The target was a CYTH domain-containing protein from Rhodospirillales, or possibly one domain of it, and the starting design was a 63-residue minibinder with two helices and a short tail. All structures here were computed, and every effect on binding was inferred from the modelled interface rather than measured.

Target sequence: MALEIERRFLVRKDVRHLCRAGVRILQGYLPSDGVSTVRVRIAEERATLTIKSLKRGACREELEYPLALDYARRILRHSCEGRVIEKTRYRHCQDGLCWEIDVFHGENAGLVIAEVELDTPDQTVPLPDWIGAEVTTLRAYGNSALSRAPIRRWSAAAA

Starting binder sequence: MTKEEKIELISFLFEEYVAGIQIIAHKEFTSGTLEEARRELEELEEALDEAIEKYGLESVLNA

The two are predicted to dock like this:
């Protein structure tokens, strides 16, 4: 079990010049028990099961297990109730930090989120000029929440 | 067992495996003893692997 400390931001400028050799990620979420998030992810022909605690600020506990790829595919097809995220992740290191820039696809197309994992909750994070609003604590921008209420539905709900 | 019965067994074992994952996830963050849940999940995974190999029904995973 490990502690995950990360901050998440919207991207306010075109960052295509930073986005090379991206990794396609397909992930889905099992139904919630209210105390954990259970995620199955396929990336680079590898599958993982990730179990995360509820978030406390930027922090949550997590546990990861390898899965057989065929098992992960079946879970994503039959056990996630359509709660699936598709995105491409790019890694960009700047100022001693490594950013993960997630470009979302499908029902969340148009969303770009940058994440940085930290060693401590209070670590100083120099913000590049392409970083926009921080969404670390905004639940609607969480991957699990986006799998249930994708951004395509946000404008429909406002209408 | 008929082919249909073999497919039903593998599908049943897979649903139990998924349920076992959720039990472990719940217990990891609410306390209690996890060793029994982990052992049961490992046994289900082994039974799944053995049934799929024995009957040559890897296609059930892709259905």
């Amino acid at each position: 079990m490990a502690l995950e400390i990360e901050r998440r931001f919207l991207v306010r400028k075109d960052v295509r010049h930073l986005c090379r050799a991206g990794v396609r990620i397909l992930q889905g979420y099992l139904p919630s028990d209210g105390v954990s998030t259970v995620r199955v992810r396929i990336a680079e022909e590898r599958a993982t099961l990730t179990i995360k605690s509820l978030k406390r600020g930027a922090c949550r506990e997590e546990l990861e297990y390898p899965l057989a790829l065929d098992y992960a595919r079946r879970i994503l097809r039959h056990s996630c109730e359509g709660r699936v995220i598709e995105k491409t992740r790019y890694r960009h290191c700047q100022d001693g930090l490594c950013w993960e820039i997630d470009v979302f696809h499908g029902e969340n197309a148009g969303l770009v989120i940058a994440e940085v994992e930290l060693d401590t909750p209070d670590q100083t994070v120099p913000l590049p000029d392409w970083i926009g609003a921080e969404v670390t604590t905004l639940r609607a921008y969480g991957n699990s929440a986006l799998s249930r209420a994708p951004i395509r539905r946000w404008s429909a709900a406002a209408a | 067992m008929t082919k249909e019965e073999k497919i039903e067994l593998i599908s049943f074992l897979f649903e139990e495996y998924v349920a076992g994952i959720q039990i472990i996830a719940h217990k990891e963050f609410t306390s209690g003893t996890l060793e029994e849940a982990r052992r049961e999940l490992e046994e289900l995974e082994e039974a799944l692997d053995e049934a799929i190999e024995k009957y040559g029904l890897e296609s059930v995973l892709n259905a």

The binder's first helix lay across the target, with F14 and Y17 against the helix bearing target Y71. Further along, binder V18, I21, A25 and F29 covered a largely nonpolar surface that included target L30, L49 and I51, while binder Q22 and H26 hydrogen-bonded to the backbone of target P31 and to target D33. The second helix met target Y71 through L48 and D49, and the tail made backbone hydrogen bonds to target R74, R77 and H78.

With A63S, at the tip of the binder's tail, predicted association with the target seemed to hold. Alanine had made backbone hydrogen bonds to target R77 and H78, and serine kept only the bond to H78. The original design remained the best design so far.

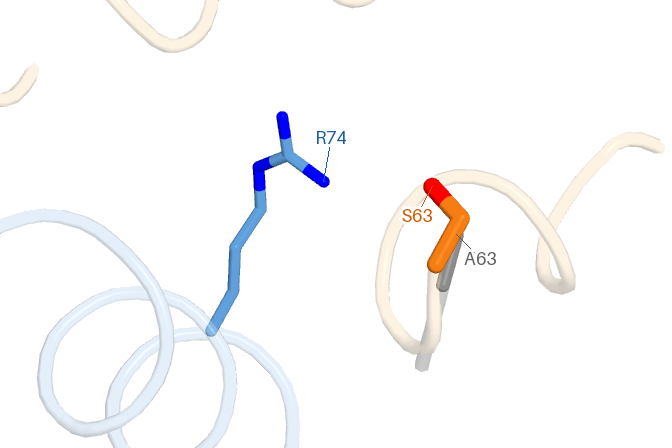
A63S near target R74, with the old side chain gray, the new one orange and target residues blue, as in all the close-ups. Dashes in these pictures mark polar contacts in a single prediction; only those that persist from model to model count as bonds in the text.

Carrying A63D, the binder was predicted to bind much like the original. Aspartate also kept the backbone bond to target H78 and lost that to R77. Since this position made contact through its main chain, side-chain identity probably mattered little, and alanine stayed.

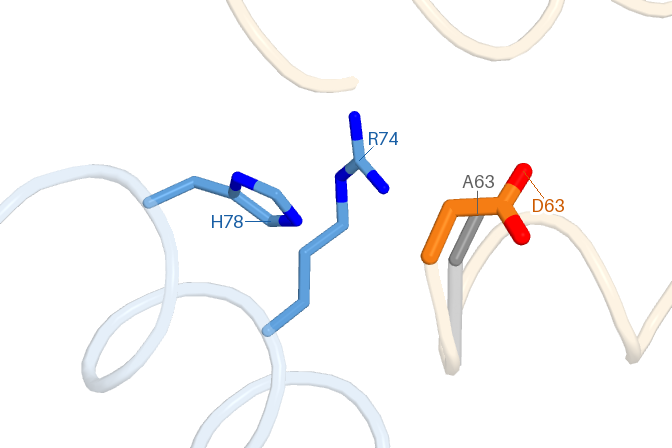
A63D with target R74 and H78.

Given E45K, in the second helix, the model expected essentially unaltered binding. Glutamate had only grazed target Y71, whereas lysine lay against it, and binder Y17 reached target L67. Lysine's methylene groups can cover an aromatic ring, but the added contact brought no clear benefit and the substitution was not kept.

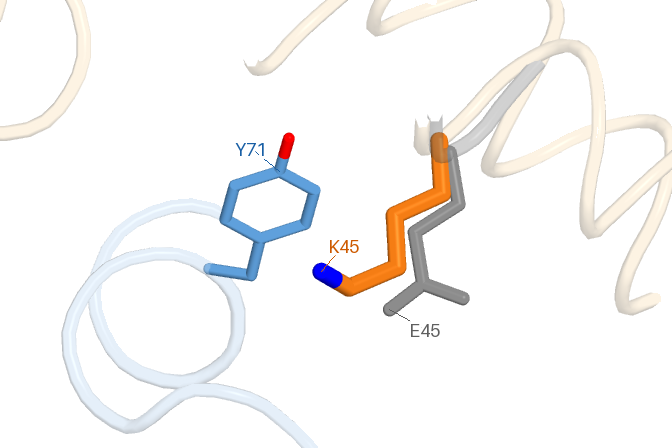
E45K beside target Y71.

With E42I, also in the second helix, predicted association improved greatly. Glutamate had made no consistent contact, but isoleucine rested against Y65, on a target strand, and formed a backbone hydrogen bond to it. Binder L34 and R38 now met target L63, which binder E28 released, and R38 bonded to the backbone of target E64. A nonpolar side chain suits a tyrosine ring, and it apparently helped seat this stretch of helix along the strand. This mutant became the best design so far.

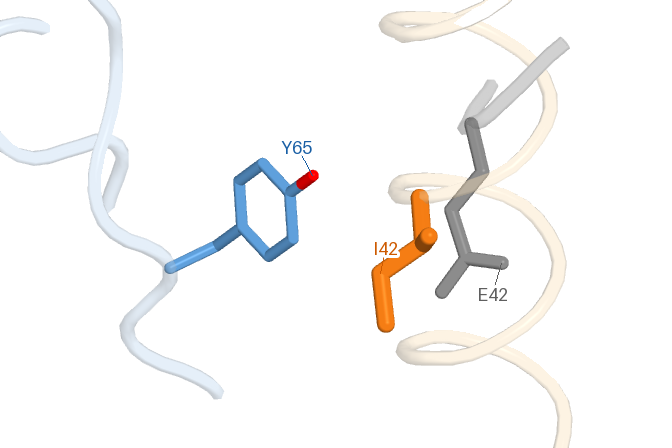
E42I beside target Y65, with the old binder superimposed on the new pose.

Carrying R38H, one turn away, the binder was predicted to bind far worse than the E42I design. Arginine had lain along target L63 and bonded to the backbone of E64; histidine instead touched and hydrogen-bonded to target Y65. Binder L34 lost target L63, and binder L41 lost its packing against target L49 and Y65. The shorter side chain probably could not hold the helix in the same place, despite some gains along the first helix. Arginine was retained.

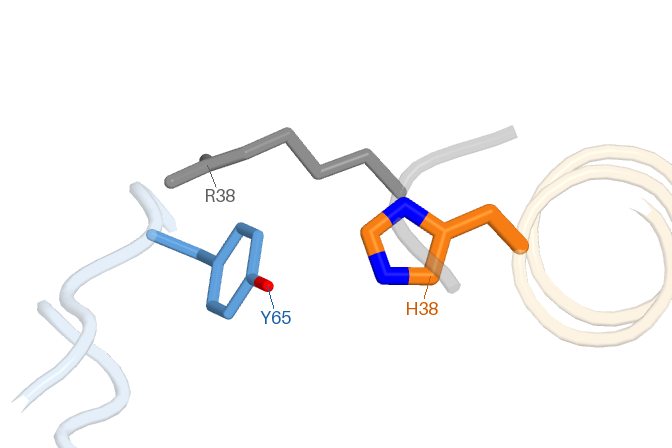
R38H beside target Y65, with the old binder superimposed on the new pose.

Given V18L, in the first helix, the model expected sharply diminished binding. Valine had fitted against target L30 and S79, but the mutant could not be placed reliably on the target. Leucine is just as suited to a nonpolar site, so its greater length and different branching were the likelier problem. Valine stayed.

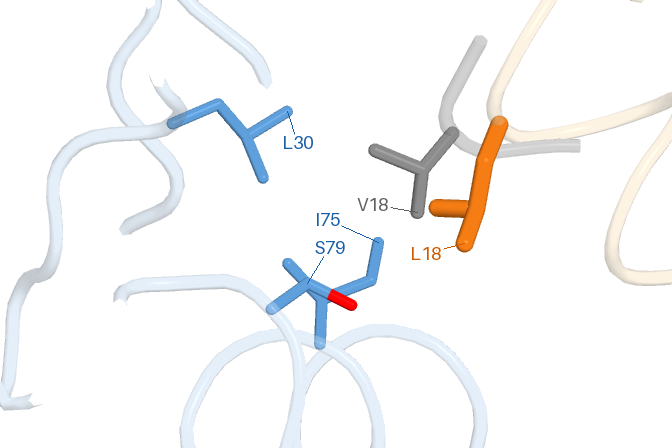
V18L among target L30, I75 and S79.

With E28Q, near the end of the first helix, predicted association deteriorated markedly. Glutamate had sat close to the like charge of target E61, and neutral glutamine settled against target M1 and L63. Binder A25, H26 and T30 gained contacts, while V18, Q22 and L34 lost their packing against target S79, L30 and L63, respectively. Removing a repulsion might have been expected to help, but glutamine's new position may have disturbed the fit elsewhere. The substitution was discarded.

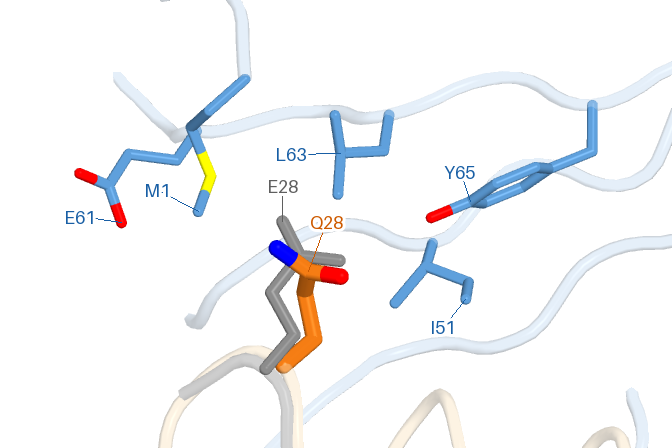
E28Q with target M1, I51, E61, L63 and Y65.

Carrying F14E and L41F, one in each helix, the binder was predicted to bind much worse, and no dependable arrangement of the complex emerged. F14 had covered target Y71 and R74, while L41 had nestled against target L49 and Y65, with a backbone bond to the latter. Glutamate removed an aromatic surface and phenylalanine added bulk, so either could have been responsible. Neither was kept.

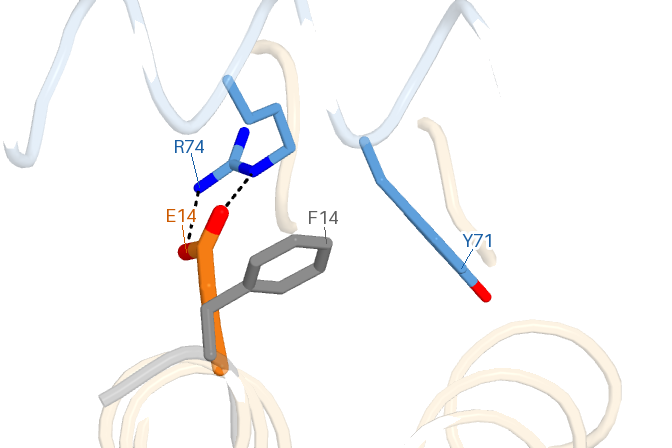
F14E beside target Y71 and R74.

Given E45W, the model expected greatly diminished binding. In the best design so far, this glutamate hydrogen-bonded to target Y65, whereas the tryptophan mutant had no well-defined placement. Flexible lysine had been tolerated here in the starting design, so the rigid, bulky indole was a more plausible cause than the loss of negative charge. Glutamate remained.

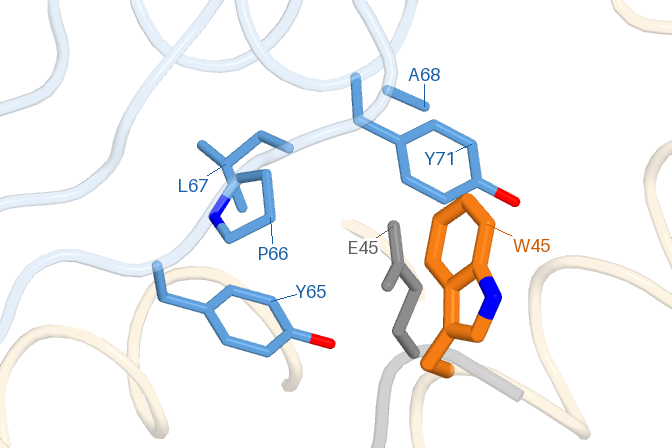
E45W with target Y65, P66, L67, A68 and Y71, the mutant being overlaid on the earlier design's pose.

With F14E and Y17R together, predicted association deteriorated severely. Both first-helix rings had touched target Y71, and F14 had also met target R74. With charged residues in their place, the model could not settle on a bound position. Burying charge against this patch was probably costly, although F14E was never tried alone and the blame could not be divided. The pair was rejected.

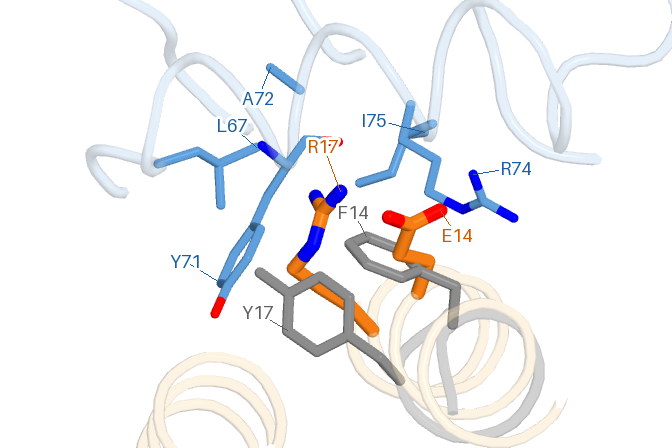
F14E and Y17R with target L67, Y71, A72, R74 and I75, the mutant being overlaid on the earlier design's pose.

Carrying I52M, in the second helix, the binder was predicted to bind considerably worse. Both side chains lay against target Y71, and the only other change was a contact between binder E28 and target L63. The contacts did not explain the loss, and isoleucine was kept.

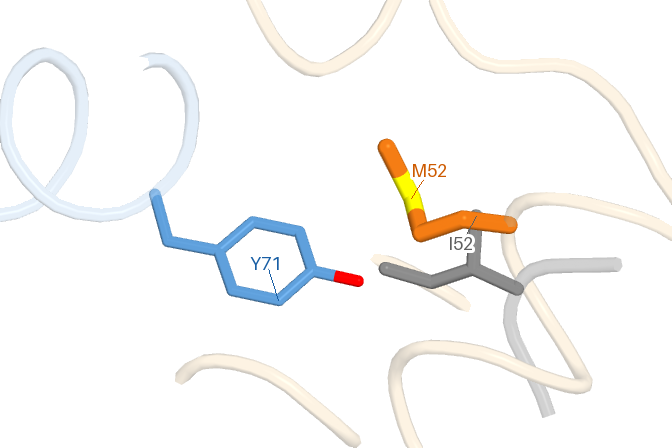
I52M beside target Y71.

Given V60P and N62M, both in the tail, the model expected much weaker binding and found no convincing pose. Valine had only brushed target R74, and asparagine target D70 and R77. Proline restricts the main chain and lacks an amide hydrogen, which might have upset the tail's shape, but its effect could not be separated from methionine's. Both substitutions were dropped.

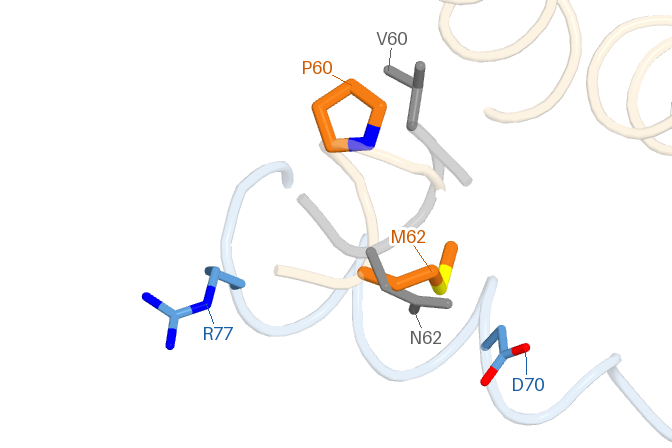
V60P and N62M with target D70 and R77.

With D49T, in the second helix, predicted association improved. Aspartate had packed against target Y71 and bonded to it through both backbone and side chain. Threonine kept just a hydrogen bond, while binder E45 moved against the same ring. Binder Y17 lost contact with that ring, and I42 lost its backbone bond to target Y65. An uncharged hydroxyl is easier to bury than a carboxylate, which may explain a gain despite fewer contacts. The mutant, carrying E42I and D49T, became the best design so far.

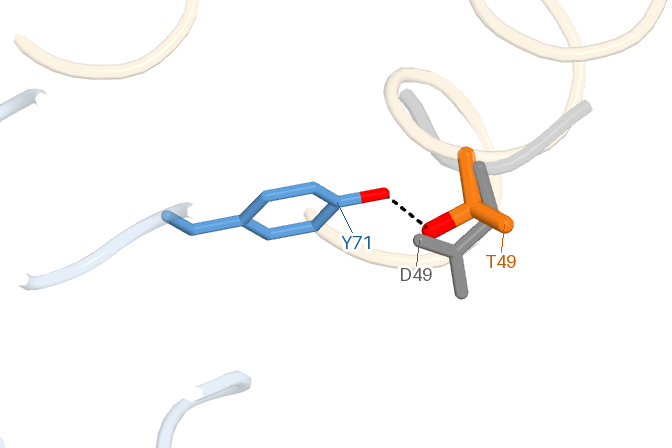
D49T beside target Y71.

Carrying Q22R, in the first helix, the binder was predicted to bind far worse than that design. Glutamine had hydrogen-bonded to the backbone of target P31, whereas arginine merely leaned on target L30 and P31. Contacts also shifted around binder Y17, H26 and L61. The amide seemed to have the right reach for this target loop, and it was retained.

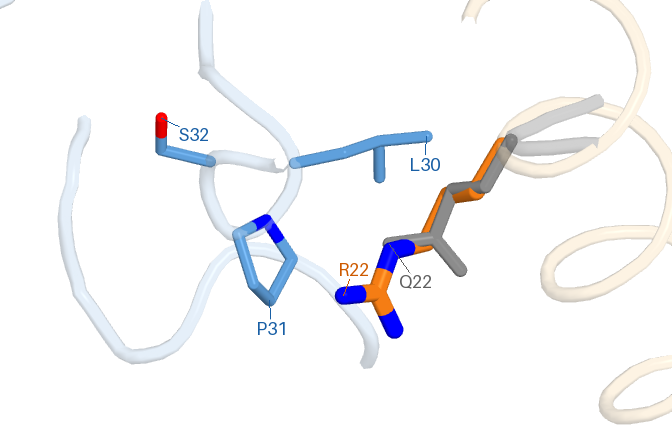
Q22R with target L30, P31 and S32.

Given S11A, early in the first helix, the model expected binding to stay about the same. Both residues only skimmed target R74, although binder E45 gained a bond to the backbone of target A68. The hydroxyl appeared dispensable, but with no clear advantage to alanine, serine stayed.

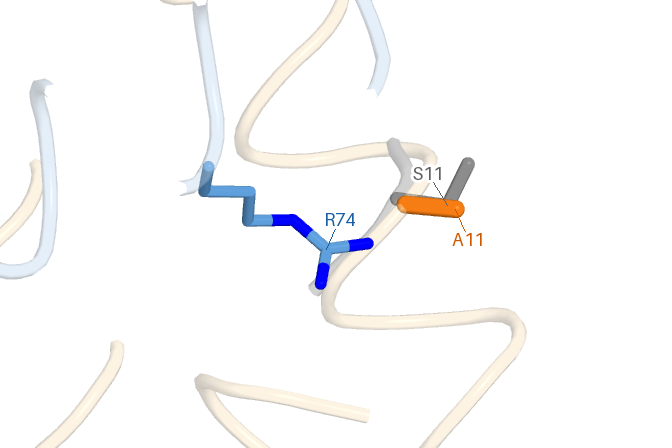
S11A near target R74.

With Y17F and E28A, both in the first helix, predicted association improved. Phenylalanine kept tyrosine's contact with target I75 and added target L67, nonpolar neighbours that suit a ring without a hydroxyl. Alanine removed the charge near target E61 and, unlike glutamine earlier, made no lasting contact of its own. Binder V18 also gained target I75, H26 gained target V35, and E45 bonded to the backbone of target A68. Neither substitution could be credited alone, and both joined E42I and D49T in the best design so far.

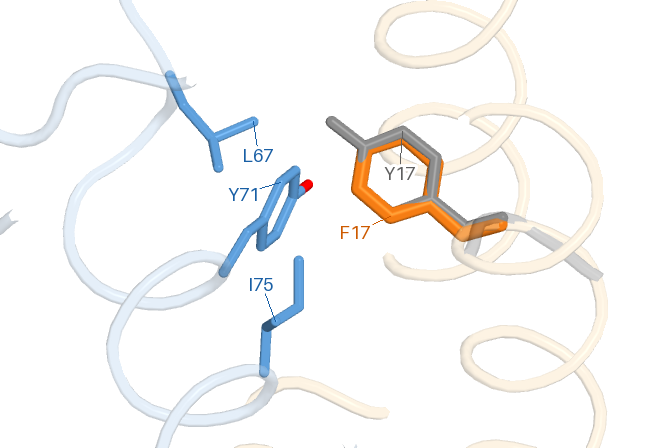
Y17F among target L67, Y71 and I75.

Carrying I42L in the second helix and L61Y in the tail, the binder was predicted to bind about as well as that design. Leucine made only glancing contact with target Y65, where isoleucine had packed. Tyrosine kept L61's contact with target D70 but lost target Y71 and the backbone bond to R74. Binder F14 and N62 also lost contacts. Why these losses cost so little was unclear, and the pair was not adopted.

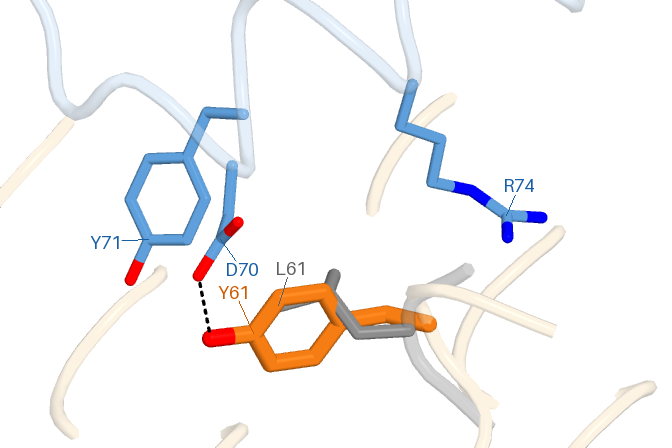
L61Y with target D70, Y71 and R74.

Given A25N, in the first helix, the model expected substantially diminished binding. Alanine had sat against target I51. Asparagine kept that contact, reached target V38 and hydrogen-bonded to target S36, while binder H26 lost target V35. A larger, polar group in this close, mostly nonpolar space probably cost more than its new bond repaid, so alanine stayed.

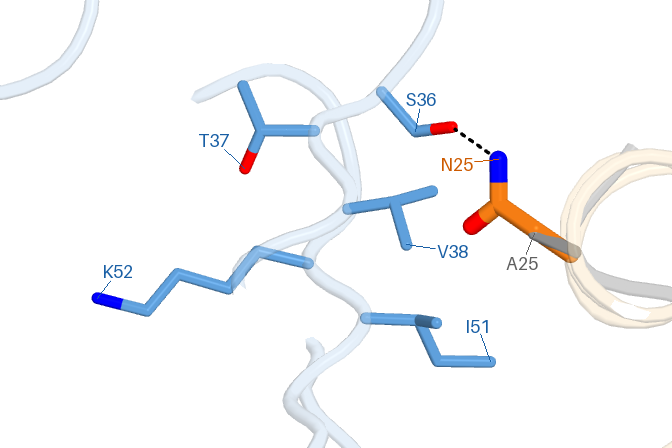
A25N with target S36, T37, V38, I51 and K52.

The best design overall carried Y17F, E28A, E42I and D49T. Its modelled interface was confident, and it was predicted to bind far better than the starting design.

Final binder sequence: MTKEEKIELISFLFEEFVAGIQIIAHKAFTSGTLEEARRELIELEEALTEAIEKYGLESVLNA

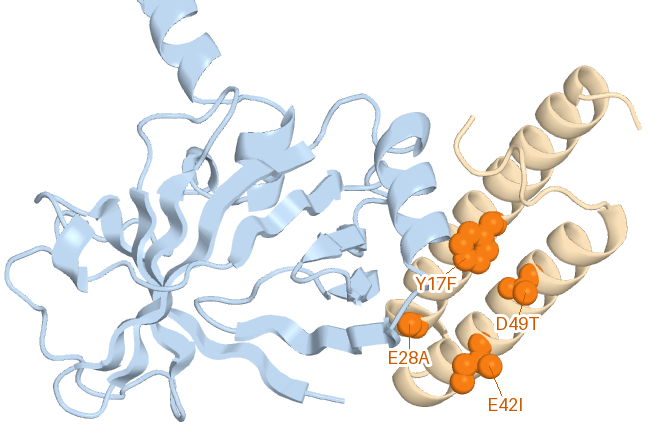
The final complex, with the target pale blue, the binder pale orange and the side chains that differ from the start shown as orange spheres.

Taken together, the predictions favored a binder that engaged the target with both helices. Around target Y71 and I75, they favored aromatic rings at binder positions 14 and 17, isoleucine at 52 and an uncharged hydrogen-bonding residue at 49. Along the strand from target L63 to Y65, they favored a long arginine at binder position 38 and aliphatic side chains at 41 and 42, with a flexible polar residue at 45. Facing target L30, P31 and I51, the preferred binder residues were a compact valine at 18, glutamine at 22 and a small alanine at 25. Alanine was also accommodated at binder position 28, near target E61, while positions 11 and 63 tolerated the changes tried.

The predictions argued against added bulk at binder positions 18, 25 and 45, and against H38, R22, Q28 and M52. Less certainly, because they came in pairs, they also disfavored charges at 14 and 17, phenylalanine at 41, and proline at 60 with methionine at 62. Throughout, side chains of suitable size and polarity appeared to matter more than additional contacts.